# Fitting a nanobody to a helical face of TsaE

A helical face of the tRNA threonylcarbamoyladenosine biosynthesis protein TsaE, from Planctomycetaceae, posed a mixed chemical problem. Lysine and arginine lay beside exposed leucine and methionine, so a binder had to cover nonpolar surface without stranding the neighboring charges. All structures here were modeled, and every verdict on binding was a prediction drawn from those models, with nothing measured.

Target sequence: MLEKQLNTFLANELETLKAGRFLGMSCQEPLIVLLSGQLGAGKTTLTRGIVEGLGGVIDDVSSPTFTLIHEYQARLSVYHLDTYRLKTSAEFFELGVDELLESEAVVLIEWPELVSEYLPADRLEIEIFHQPENTRELTAQATGPTACRVLEKWRELLRDP

Starting nanobody: QVQLAETGGGLVQPGGARTLSCAASESVSSLVQTGWYRQAPGKPRELVAEINANGRTLYGDSLKGRFTISRDNAANTVNLQMNNLAPEDTALYYCNAVALRGGDYYNYWGQGTQVTVSS

Numbering runs sequentially along each chain and follows no antibody scheme. Each candidate was built from, and compared with, the best design so far, called the template.

In the starting model, the nanobody's CDR1 and CDR2 loops and nearby framework met the target helix bearing L14, K18 and R21. Its CDR3 loop reached target M25, Q28, K153 and L157, while framework residues covered target P161.

## CDR1 and CDR2 along the basic helix

The first candidate carried Q33→S in CDR1, where the glutamine had rested against target R21 and hydrogen-bonded to it. The substitution was computed to be neutral, and the template stayed. Serine kept no lasting contact, but binder E50 gained a salt bridge to target K18, which may have offset the loss.

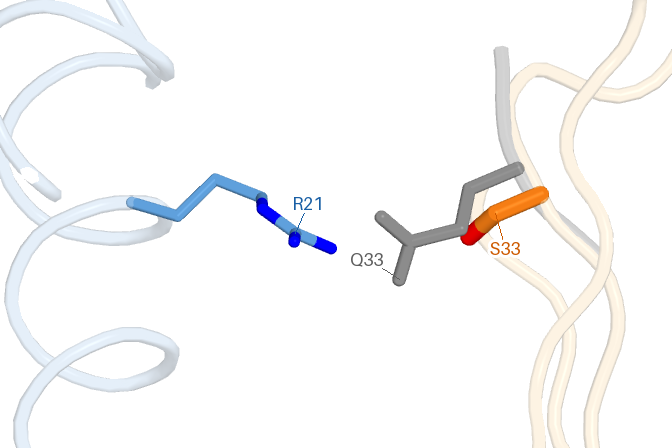
Q33→S beside target R21, with the old side chain in gray, the new one in orange and target residues in blue. Only one of the repeated predictions is pictured each time, with dashes for its possible hydrogen bonds; the discussion ignores those that don't recur across predictions.

A53→S changed a CDR2 alanine that had no persistent contact with the target. It was computed to be strongly unfavorable, and the nanobody could no longer be placed reliably. The contacts did not explain why an added hydroxyl should cost so much.

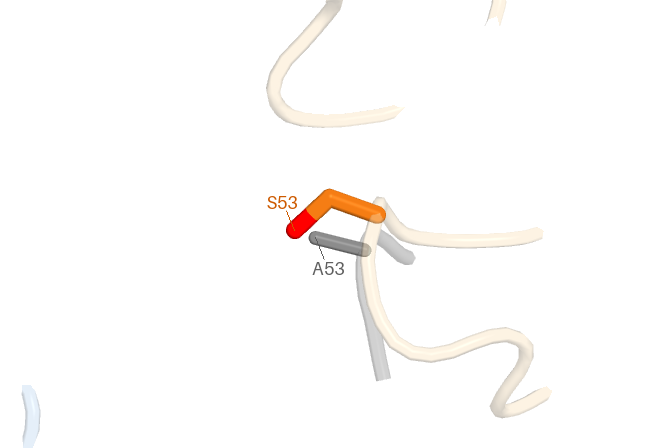
A53→S, with no target residue near enough to be drawn.

In L58→F + D104→E, the CDR2 leucine had lain against target L14, and the CDR3 aspartate had grazed target Q28 and K153. The pair was computed to be highly unfavorable, leaving no trustworthy model of the complex. A rigid ring may have fitted poorly where leucine sat, although L58→F was not tested alone.

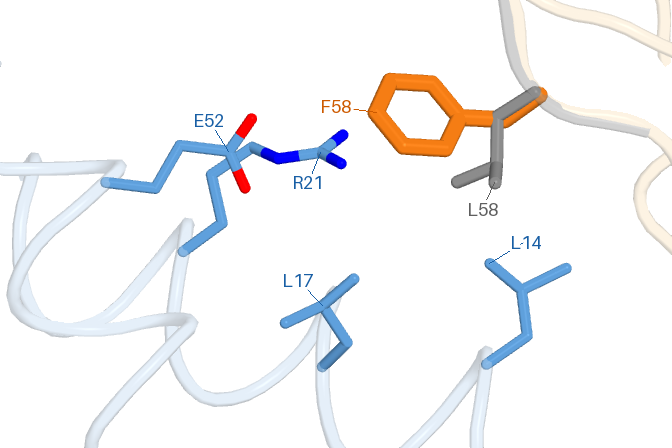
L58→F overlaid on the template's pose, near target L14, L17, R21 and E52.

## CDR3 and the nonpolar patch

Y105→K replaced a binder tyrosine whose ring covered target M25 and L157 and whose backbone hydrogen-bonded to target K153. This was computed to be unfavorable by a wide margin, and no dependable binding geometry emerged. Lysine probably made a poor cover for the nonpolar patch, and it also brought positive charge near K153.

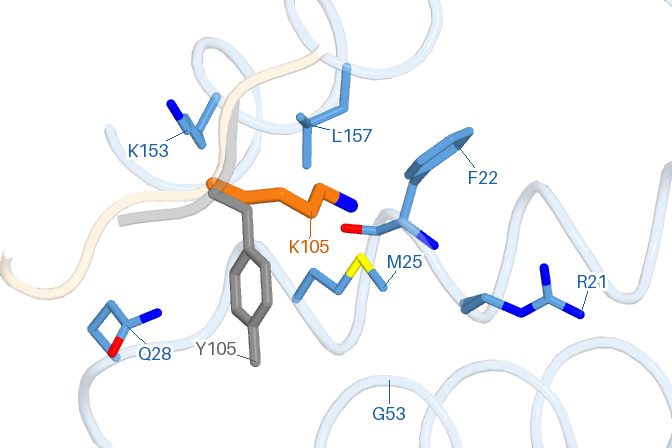
Y105→K overlaid on the template's pose, among target residues including M25, K153 and L157.

Next door, Y106→D altered a tyrosine that only brushed target K153 and L157. The candidate was computed to be strongly unfavorable, with its position on the target unresolved. Such light contacts hardly accounted for the result, so the ring may instead have supported the shape of CDR3.

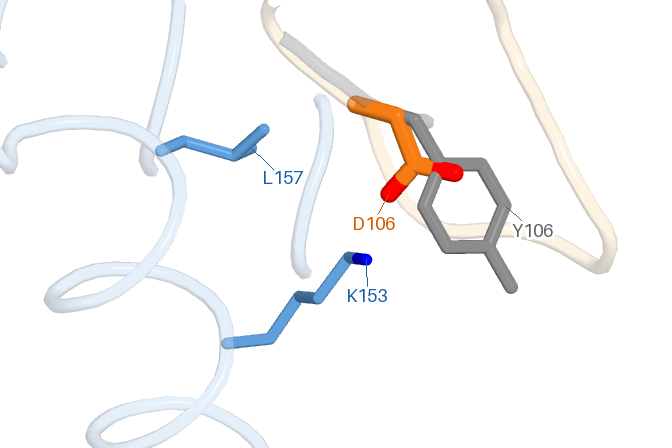
Y106→D superimposed on the template's pose, beside target K153 and L157.

V98→W + Y106→L changed that same tyrosine together with a CDR3 valine that sat against target M25. Together they were computed to be very unfavorable, and the model gave no credible placement. Tryptophan could have crowded the patch, leucine could have failed to support the loop, or both.

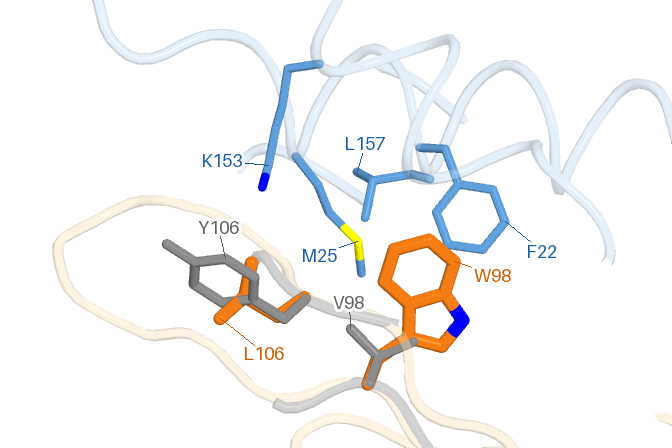
V98→W + Y106→L overlaid on the template's pose, with target F22, M25, K153 and L157.

## The loops on either side of the helix

T57→P + D104→E combined a CDR2 threonine that had no regular target partner with the aspartate at the fringe of target Q28 and K153. The effect was computed to be neutral, so neither substitution was kept. P57 made no lasting contact, while E104 formed a salt bridge with target K153. Binder E50 and N96 also engaged target K18, and binder W109 hydrogen-bonded to the backbone of target R159.

Extra polar contacts thus did not guarantee a better prediction, perhaps because polar groups must shed water to pair up. The tolerance of E104 here also cast suspicion on F58 in the earlier pair.

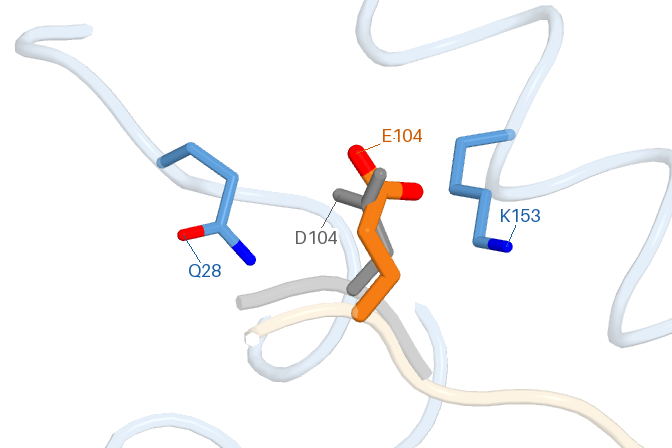
D104→E beside target Q28 and K153.

Q33→S + T57→P removed the glutamine that held target R21 and again changed the noncontacting threonine. This combination was computed to be strongly favorable and became the template. S33 only skimmed target K18, and P57 still had no steady partner. Elsewhere, binder L47 settled against target E15, and binder E50 gained a salt bridge to K18. The backbone hydrogen bonds from binder G103 and Y105 to target Q28 and K153 disappeared, and binder D61 approached the like-charged target E13.

Serine alone had been neutral, as had proline alongside E104, so the gain appeared to depend on the pairing. A smaller side chain and a stiffer backbone may together have let the nanobody seat differently.

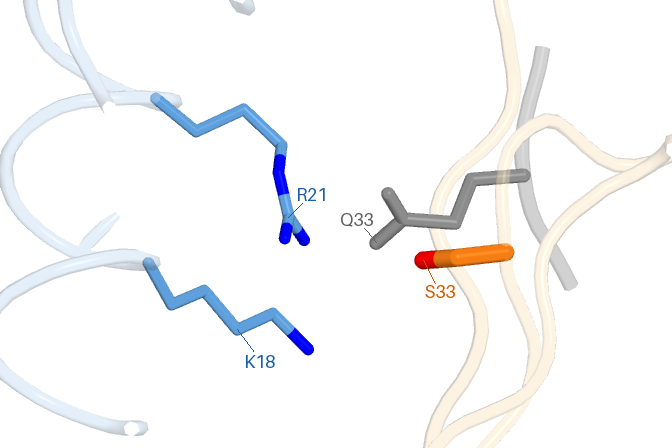
Q33→S beside target K18 and R21.

## CDR3 contacts and the charges around them

V98→T altered the CDR3 valine, which in the new template leaned on target F22. The substitution was computed to be favorable and was carried forward with S33 and P57. T98 lay against target M25. Threonine has nearly the same branched shape as valine, with a hydroxyl in place of a methyl, so it plausibly preserved the fit while suiting a partly polar environment.

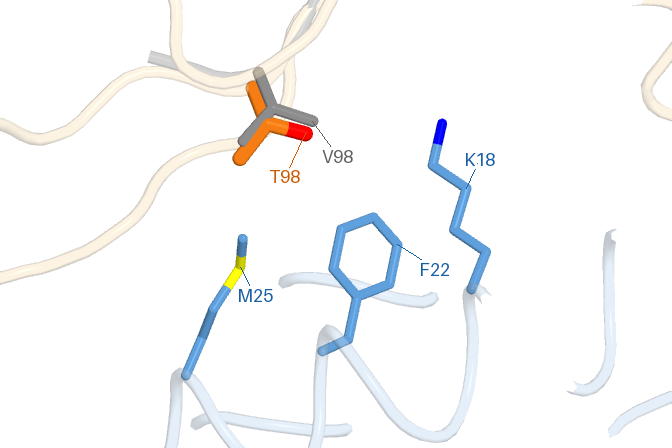
V98→T among target K18, F22 and M25.

Binder N107 touched target L157 and hydrogen-bonded to its backbone. Changing it, in N107→Y, was computed to be strongly unfavorable, and no reliable complex resulted. The much larger tyrosine probably could not reproduce a short amide's close approach to the target main chain.

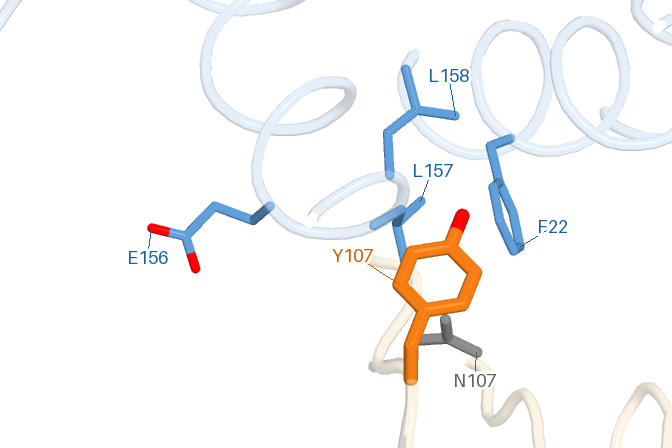
N107→Y superimposed on the template's pose, near target F22, E156, L157 and L158.

E50→K + Y105→T replaced the CDR2 glutamate that bridged target K18 and R21, along with the tyrosine over target M25 and L157. The candidate was computed to be highly unfavorable and could not be positioned with confidence. Charge reversal likely repelled the basic helix, while threonine offered less nonpolar cover. The share owed to each could not be separated.

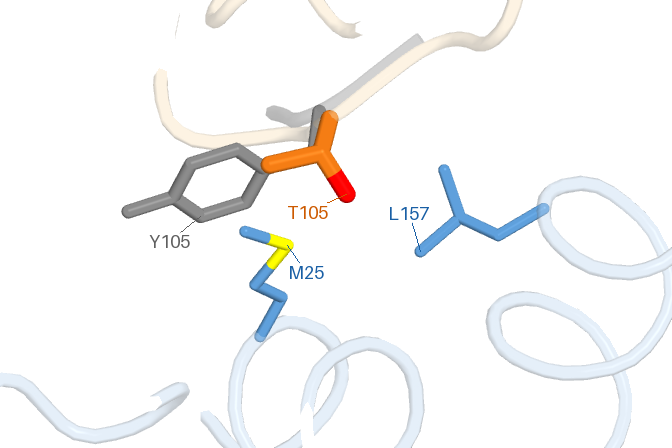
Y105→T overlaid on the template's pose, with target M25 and L157.

D104→R changed a binder aspartate that, in this template, formed a salt bridge with target K153. It was computed to be unfavorable to a large degree, leaving the binding geometry uncertain. Since glutamate had been tolerated alongside P57, the likelier problem was a positive charge facing lysine, though arginine's bulk may have contributed.

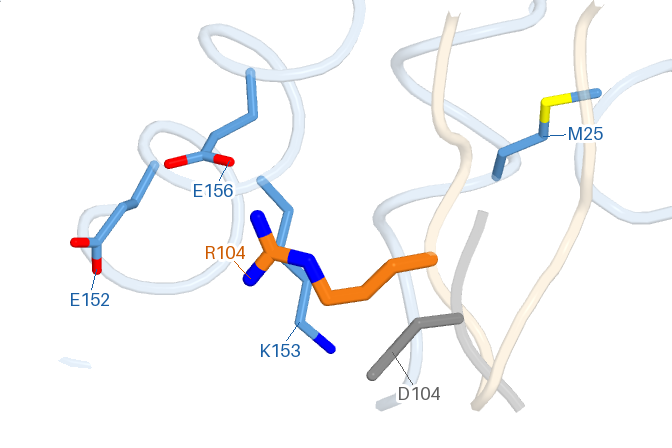
D104→R superimposed on the template's pose, near target M25, E152, K153 and E156.

## Around target R21 and the CDR3 rim

E50→D shortened the binder acid paired with target K18 and R21. The change was computed to be neutral, and the template retained glutamate. D50 kept the salt bridges to K18 and R21, while binder S33 gained a hydrogen bond to R21 and binder R56 paired with target D59. The carboxylate seemed to matter more than its exact reach.

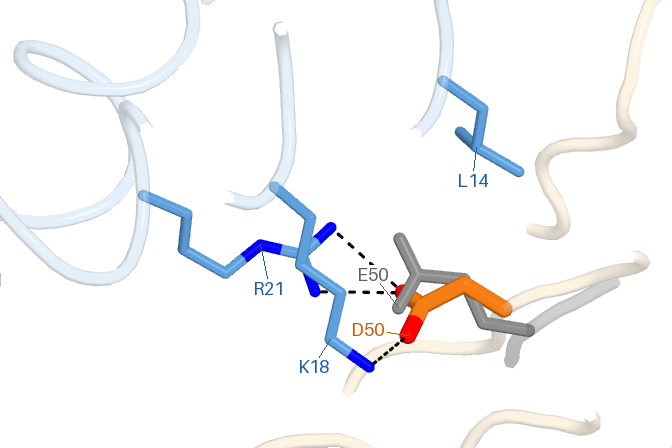
E50→D beside target L14, K18 and R21.

S33→W put a large ring in place of the CDR1 serine, which by then made only glancing contact with target R21. This candidate was computed to be about level with the template and was not adopted. W33 lay against R21, as aromatic rings often do with arginine. The position apparently had room for bulk but gained little from it.

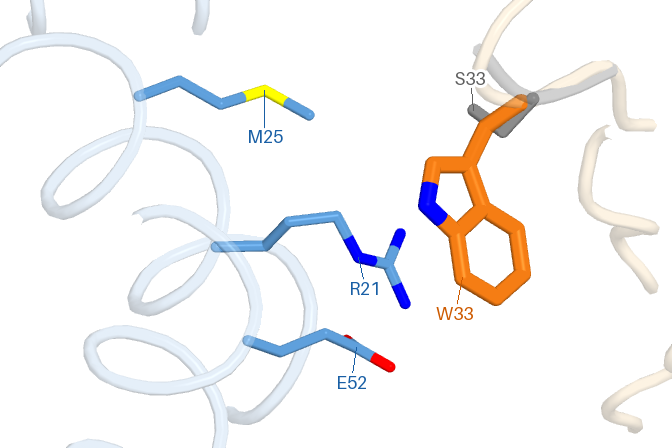
S33→W near target R21, M25 and E52.

With Y106→V, the residue replaced was the CDR3 tyrosine that lightly touched target L157. The result was computed to be unfavorable. Valine still grazed L157, but binder T98 lost its contact with target M25. That indirect loss fitted the idea that the tyrosine helped to organize CDR3, and a nonpolar valine may have done part of a job that aspartate could not.

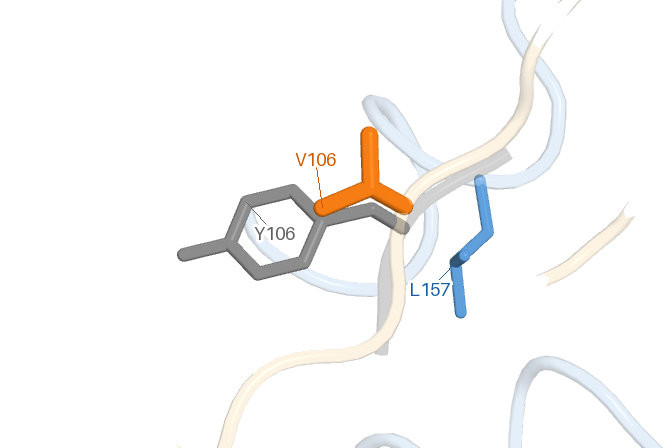
Y106→V beside target L157.

E50→W exchanged the binder glutamate bridging target K18 and R21 for an uncharged aromatic residue. It was computed to be strongly unfavorable, with no convincing placement on the target. Set against the tolerated aspartate, this suggested that the basic pair needed an acidic partner, although crowding could also have played a part.

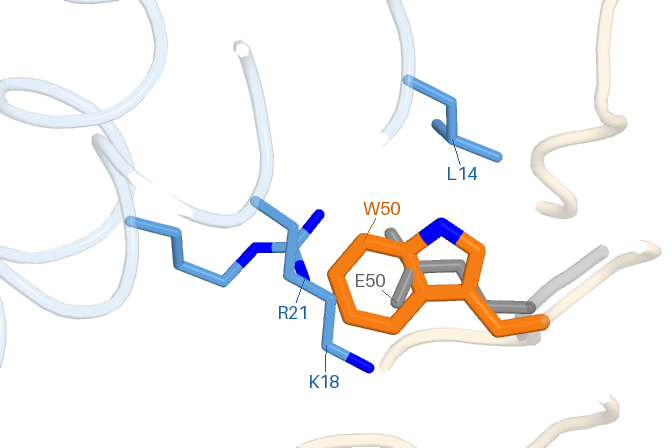
E50→W overlaid on the template's pose, with target L14, K18 and R21.

## The interface as a whole

The best design carried Q33→S + T57→P + V98→T and was computed to be far more favorable than the start, with a confidently predicted interface.

Final sequence: QVQLAETGGGLVQPGGARTLSCAASESVSSLVSTGWYRQAPGKPRELVAEINANGRPLYGDSLKGRFTISRDNAANTVNLQMNNLAPEDTALYYCNATALRGGDYYNYWGQGTQVTVSS

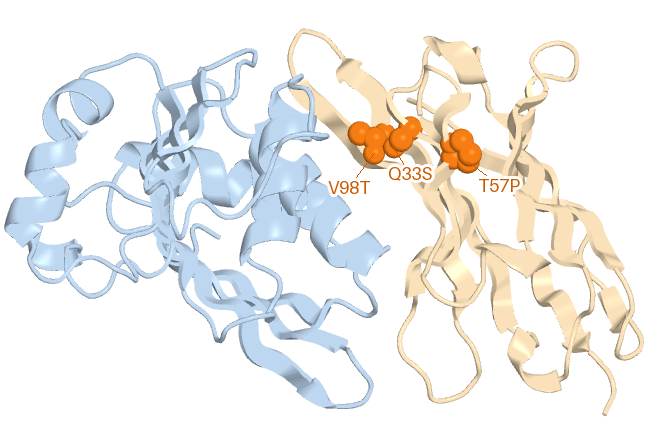
The final complex, with the target in pale blue, the binder in pale orange and the side chains that differ from the start as orange spheres.

On the basic helix, the predictions favored an acid at binder position 50, either glutamate or aspartate, facing target K18 and R21. Binder Y37 and N96 added hydrogen bonds to K18. Over target M25 and L157, they favored an aromatic Y105, a compact residue at 98 with threonine ahead of valine, and the small amide of N107 reaching the target backbone. An acid at binder position 104 complemented target K153.

The modeled interface also drew on the framework. Binder L47 lay along target L14, E15 and K18, with L58 of CDR2 also against L14. Binder P44 met target F9, binder R45 paired with target D160, and R45 and W109 flanked target P161. These framework positions were never varied, so their preferences remained unknown.

Among binder residues with little direct contact, the predictions favored S33 together with P57, and keeping A53 and Y106. They argued against positive charge at 104 or 105, and against large rings at 50 or 107. Lysine at 50 and added bulk at 58 or 98 also looked risky, though that evidence came only from paired substitutions.